Interviewer: The target is the cyanobacterial RuBisCO chaperone RbcX: MNIKQIAKDTAKTLQSYLTYQALRTVLAQLSETNPPLALWLQRFSADKIQDGEAYLRELFKEKPDLALRIMIVREHIAEEITEFLPEMVRTGIQQANMEHRRQHLERLTQISDSTPSPEQENG

The starting binder is a nanobody, numbered sequentially along its chain: EVQLVESGGGLVQPGGSLRLSCAASGRDFSRYSTAWFRQAPGQEREFVAGIIWKRGERLYADSVRGRFTNSRDNSKNTLYLQMNSLRAEDTAVYYCAAFGAVTDSSSGEIVFREYWGQGTLVTVSS

Computed backbone of the complex, before any changes:
């Protein structure tokens, strides 16, 4: 397994996700300021967002202003989260792993407590 | 707030060259992405060239790639569009535009801003 390849695949996956998040952001904004355009964009984007770069090329042909807006918003999101994301990922994984270990240990301790002494019926 | 003023339009023969300028004023202009658009009579507005903040990625419409060069000089708050090998089809009103996104620190919401100049006419004719 190549760590550099994992980093590249992770970055590509994040780029695709941020393109989707940028679309959602623009849709929410347009829903308040220009609902007919928001509806058009929602319909245009259906079944196309899986390939974000192809999606943006096609959107540029129809509405270059919207395509630029999505690209600018996605870059803004990327810049805003770059400072925080590596630490959030590291601590999130560490905490989740620790919780799994804690739950496993707790289960083993409860099994140990319930096994060593059978309960007497006298009472 | 950003204000944009285009200049440099005029009449030019096919095969000629022209350089458009866009003077920008306003707070934090250097943090905006910029673009040139054009609109011929009876046509929808068309993207020509753009520069994406922060890394300065340059984008070109296929119709102008290799013939037009956009640039910006942040020290002068000025955008340029160098147009070479001009064709009759390049005749249009050319617009300079600036786009930006910011995060509102109190709400966490993303706010999108767009500003447009009033345009400069380029006519390519014999």
């Amino acid at each position: 397994m190549n760590i550099k390849q994992i980093a590249k695949d992770t970055a590509k996956t994040l780029q695709s996700y941020l393109t989707y998040q940028a679309l959602r952001t623009v849709l929410a904004q347009l829903s308040e300021t220009n609902p007919p355009l928001a509806l058009w964009l929602q319909r245009f984007s259906a079944d196309k967002i899986q390939d974000g770069e192809a999606y943006l090329r096609e959107l540029f042909k129809e509405k270059p202003d919207l395509a630029l807006r999505i690209m600018i918003v996605r870059e803004h999101i990327a810049e805003e989260i770059t400072e925080f994301l590596p630490e959030m990922v590291r601590t999130g994984i560490q905490q989740a792993n620790m919780e799994h270990r804690r739950q496993h240990l707790e289960r083993l301790t409860q099994i140990s407590d319930s096994t060593p002494s059978p309960e007497q019926e006298n009472g | 707030e950003v204000q944009l003023v285009e200049s440099g339009g005029g009449l030019v023969q096919p095969g000629g060259s022209l350089r458009l300028s866009c003077a920008a004023s306003g707070r934090d202009f250097s943090r905006y992405s910029t673009a040139w658009f054009r609109q011929a009579p009876g046509q929808e507005r068309e993207f020509v060239a753009g520069i994406i903040w922060k890394r300065g990625e340059r984008l070109y419409a296929d119709s102008v790639r290799g013939r037009f060069t956009n640039s910006r000089d942040n020290s002068k708050n000025t955008l340029y569009l160098q147009m070479n090998s001009l064709r009759a089809e390049d005749t249009a009103v050319y617009y300079c535009a600036a786009f930006g996104a910011v995060t509102d620190s109190s709400s966490g919401e993303i706010v999108f801003r767009e500003y447009w100049g009033q345009g400069t006419l380029v006519t390519v004719s014999s």

Where do they meet?

Designer: On target helices, where nonpolar F60, L68, M71, I72, V73 and I77 lie among polar residues such as Q29, R69, H76 and E79. The binder uses all three CDR loops, plus framework F37 and F47. Every structure and binding effect here is computed, not measured.

Interviewer: Take I52R+T103K. Binder I52, in CDR2, grazes target L68, I72 and E75, while T103, in CDR3, hydrogen-bonds to target H76.

Designer: Predicted affinity falls sharply, and the binder cannot be placed reliably. Long, charged side chains may fit poorly here, but either swap could be responsible.

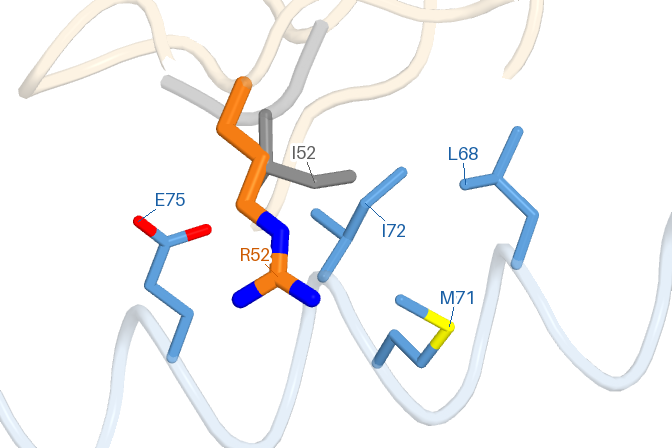
I52R near target L68, M71, I72 and E75, with the old side chain gray, the new one orange and target residues blue. Only one of the repeated predictions is pictured each time, with dashes for its possible hydrogen bonds; only those that persist from model to model count as bonds in the text.

Interviewer: And W53Y+T103L? Binder W53, in CDR2, brushes target E75, and T103 again starts bonded to H76.

Designer: A large predicted loss, with no dependable binding geometry. Leucine lacks threonine's hydroxyl, which may matter, though the tyrosine could contribute.

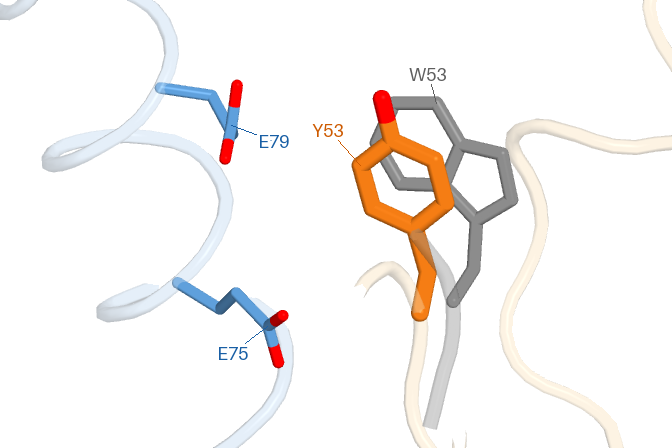
W53Y beside target E75 and E79.

Interviewer: T103E+F112N changes that threonine along with a CDR3 ring resting against target R69 and I72.

Designer: It comes out far behind in the prediction, again without a trustworthy placement. All these designs replace T103, suggesting that its small, hydrogen-bonding side chain matters, but none changes it alone. The starting binder remains the working design.

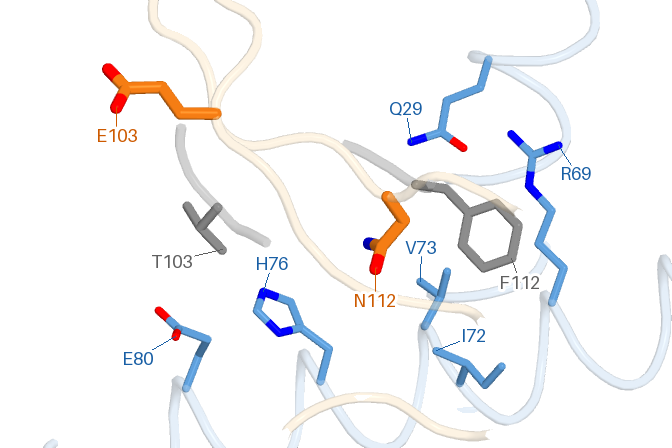
T103E+F112N laid onto the earlier design's pose, with target Q29, R69, I72, V73, H76 and E80.

Interviewer: What about K54R? That CDR2 lysine forms a salt bridge with target E79.

Designer: Predicted affinity holds steady. Arginine keeps the bridge and also lies against target E75, so either positive side chain seems acceptable. Lysine stays.

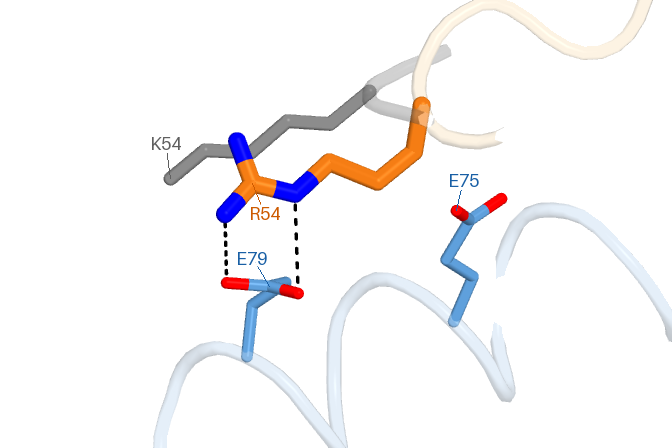
K54R beside target E75 and E79.

Interviewer: Next door, R55K replaces an arginine that only skims target E75.

Designer: The prediction is essentially unchanged, and the swap is left behind. Lysine makes no lasting contact, while binder I52 settles against target L68. Position 55 probably contributes little.

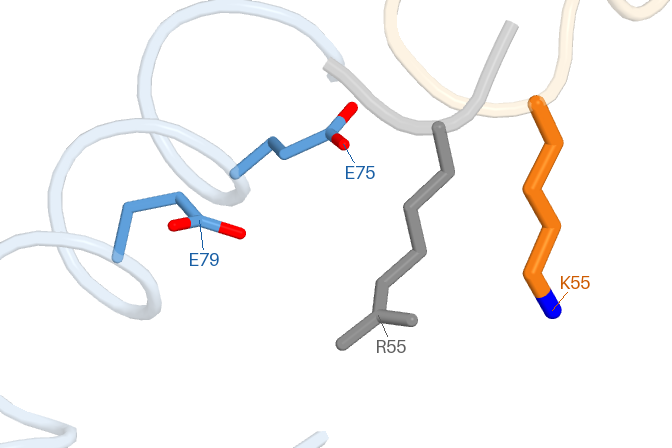
R55K near target E75 and E79.

Interviewer: In CDR3, F99 sits against target I72. What does F99L do?

Designer: Predicted affinity rises, making this the working design. Leucine reaches both L68 and I72 on the target, and binder A101 gains contact with target V73. A smaller, still nonpolar side chain may let the loop fit the helix more closely.

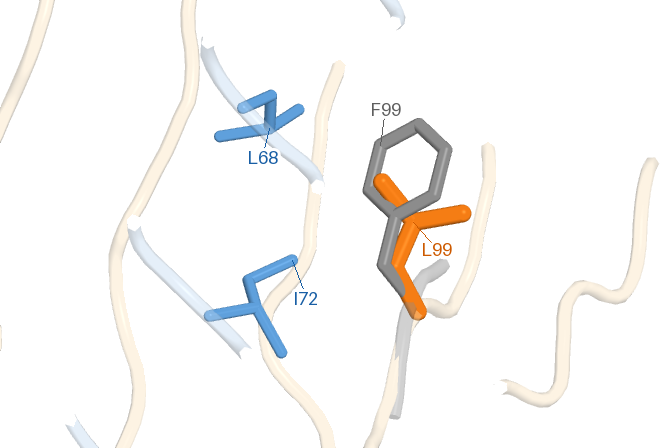
F99L with target L68 and I72.

Interviewer: Then L99M+V102D, replacing that leucine against target L68 and I72, and a valine that brushes target H76?

Designer: It comes out level in the prediction, so the working design stands. Methionine retains only I72, aspartate stays marginal, and binder W53 and L59 lose target E79 and M71, respectively. Flexible, nonpolar methionine appears to be an adequate substitute.

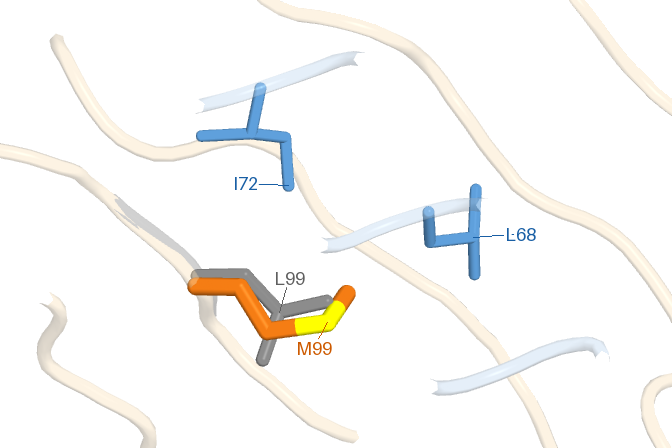
L99M with target L68 and I72.

Interviewer: Consider A101D+V111N. Binder A101 touches target V73 and H76, with a backbone hydrogen bond to H76. V111 grazes target Q29.

Designer: The pair is predicted to destabilize the complex. Neither new residue holds a contact, and the binder shifts. Its T103 loses the backbone bond to H76, L99 leaves target L68, and F112 leaves target I72. A charge beside nonpolar V73 is a plausible cause, though the asparagine may share the blame.

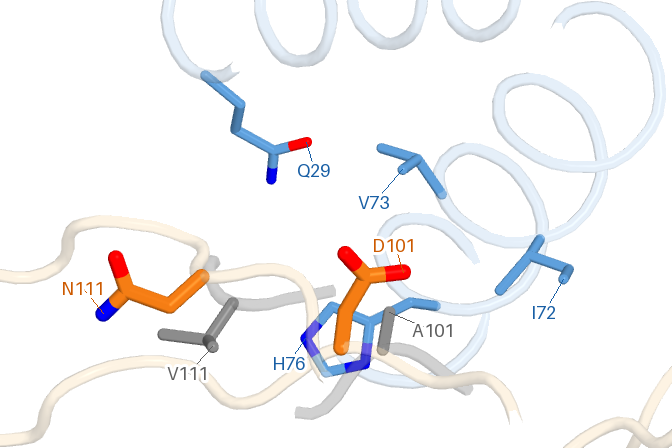
A101D+V111N with target Q29, I72, V73 and H76.

Interviewer: How does F112L fare, removing the ring from target R69 and I72?

Designer: Predicted affinity hardly moves, and phenylalanine stays. Leucine contacts R69 and V73 instead. Binder E114 gains a salt bridge to R69 and I52 meets target M71, while W53 loses target E79. These changes may offset each other, and a ring seems optional.

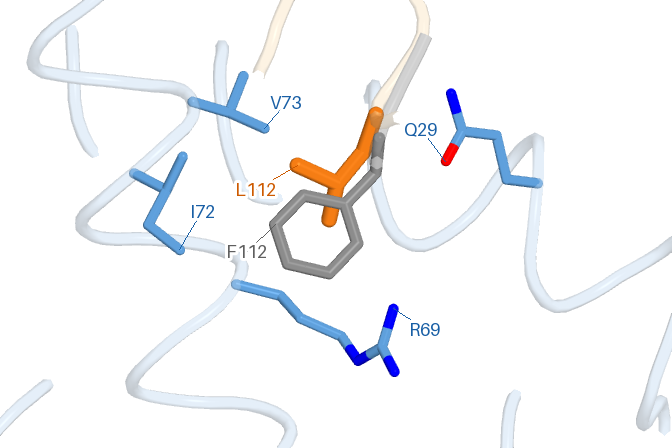
F112L with target Q29, R69, I72 and V73.

Interviewer: G100S+A101I alters a glycine skimming target I72 and the alanine against target V73 and H76.

Designer: Predicted affinity decreases steeply. Serine has no stable contact, yet isoleucine keeps alanine's contacts and adds I72, and binder I52 reaches target M71. The contacts don't explain the loss. Perhaps the loop needs glycine's flexibility or alanine's small size.

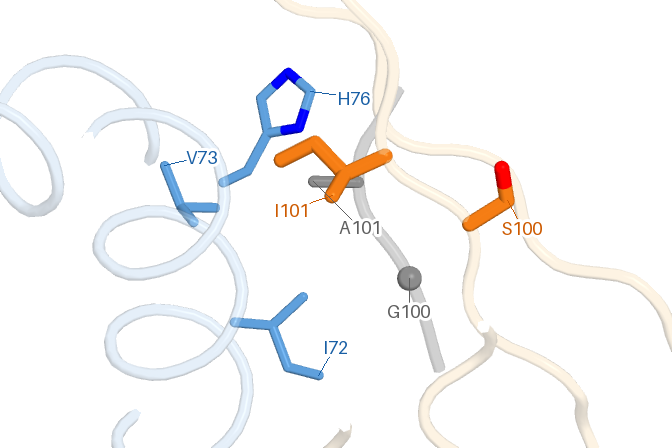
G100S+A101I with target I72, V73 and H76.

Interviewer: And D28G+F112Y? Binder D28, in CDR1, has no regular target partner, while F112 lies against target R69 and I72.

Designer: There is no appreciable predicted change, so neither is kept. Glycine stays out of contact and tyrosine preserves both partners, though binder L59 loses target M71. The added hydroxyl seems to offer little.

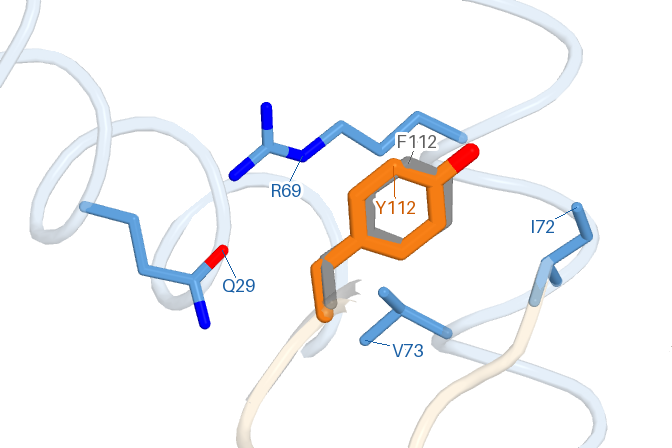
F112Y with target Q29, R69, I72 and V73.

Interviewer: What happens with L99N, at the leucine touching target L68 and I72?

Designer: A predicted loss. Asparagine only brushes those residues. It is near leucine in size but polar, which likely suits this greasy patch poorly.

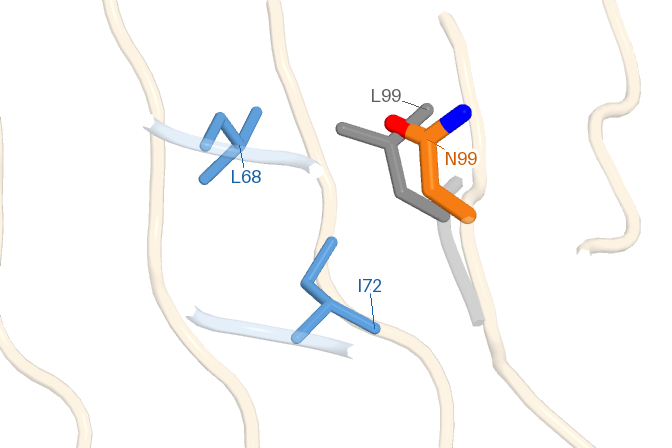
L99N with target L68 and I72.

Interviewer: L99I+V102A replaces the same leucine, plus the valine at the edge of target H76.

Designer: This comes out behind in the prediction, so L99 stays. Isoleucine contacts only target I72, alanine remains peripheral, and binder F112 loses I72. Methionine also gave up target L68, without a predicted cost, so isoleucine's branching near the backbone is a likelier explanation. V102A could also matter.

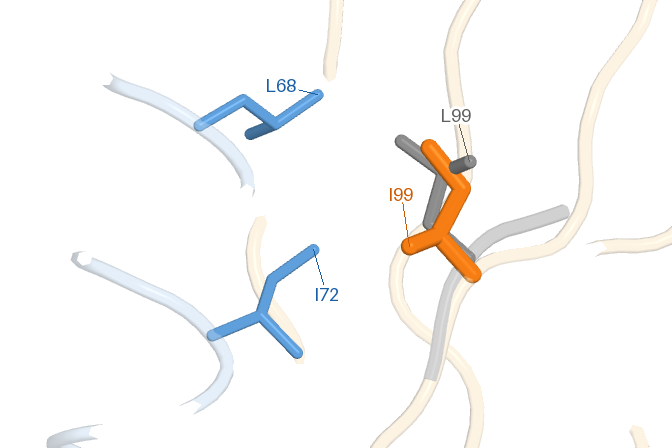
L99I with target L68 and I72.

Interviewer: Now I52L+F112W. Binder I52 lightly touches target L68 and I72, and F112 rests against target R69 and I72.

Designer: Predicted affinity increases, and both swaps enter the working design. Tryptophan spans target R69, I72 and V73, while leucine meets M71. Binder K54 gains target E75, although W53 loses E79 and L59 loses M71. The broader ring may cover the nonpolar surface better, but neither swap can be credited alone.

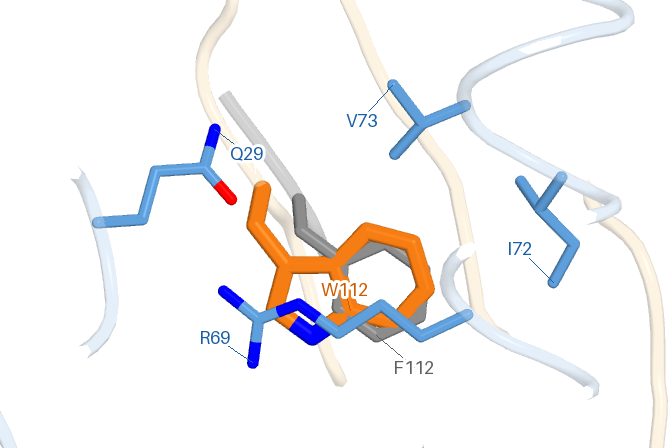
F112W with target Q29, R69, I72 and V73.

Interviewer: What of K54I+E109R? Binder K54 lies along target E75 and E79, salt-bridging to E79. E109, in CDR3, has no persistent contact.

Designer: Predicted affinity is about the same, so the working design stands. Isoleucine touches both glutamates without the bridge, and arginine grazes target E32. The bridge may be dispensable, unless the arginine compensates.

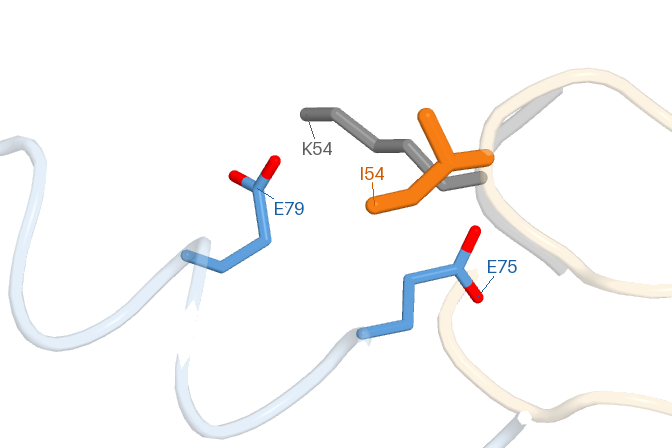
K54I beside target E75 and E79.

Interviewer: Which design is best overall?

Designer: The one carrying I52L+F99L+F112W. It comes out ahead of the start in the prediction, with a confidently modelled interface: EVQLVESGGGLVQPGGSLRLSCAASGRDFSRYSTAWFRQAPGQEREFVAGILWKRGERLYADSVRGRFTNSRDNSKNTLYLQMNSLRAEDTAVYYCAALGAVTDSSSGEIVWREYWGQGTLVTVSS

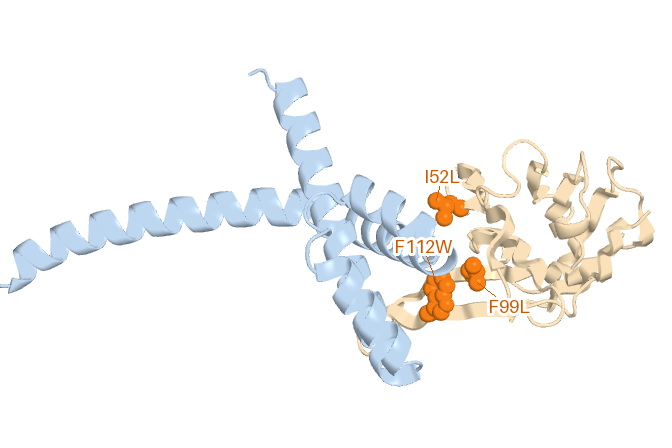
The final complex, with the target pale blue, the binder pale orange and the side chains changed from the start as orange spheres.

Interviewer: So what does this target want from a binder?

Designer: The predictions favor nonpolar cover around target I72 and hydrogen bonds to target H76. In the final model, binder S33, L99 and W112 surround I72, and L52 meets target M71. Position 99 suits leucine, or apparently methionine. Position 112 accepts several bulky hydrophobic residues, with tryptophan favored in combination with L52.

Binder A101 and T103 both bond to H76, with T103 also reaching target E80. Binder I110 lies against target T25, H76 and I77 and makes a backbone bond to Q29, while framework F47 covers target F60, P64 and L68, and F37 meets D65. Those last three binder positions are never varied, so their preferences are unknown. Binder positions 54 and 55 look tolerant.

The predictions argue against polar asparagine at binder position 99. With less certainty, since the swaps come in pairs, they also discourage isoleucine there, replacing T103, and adding bulk or charge at G100 and A101.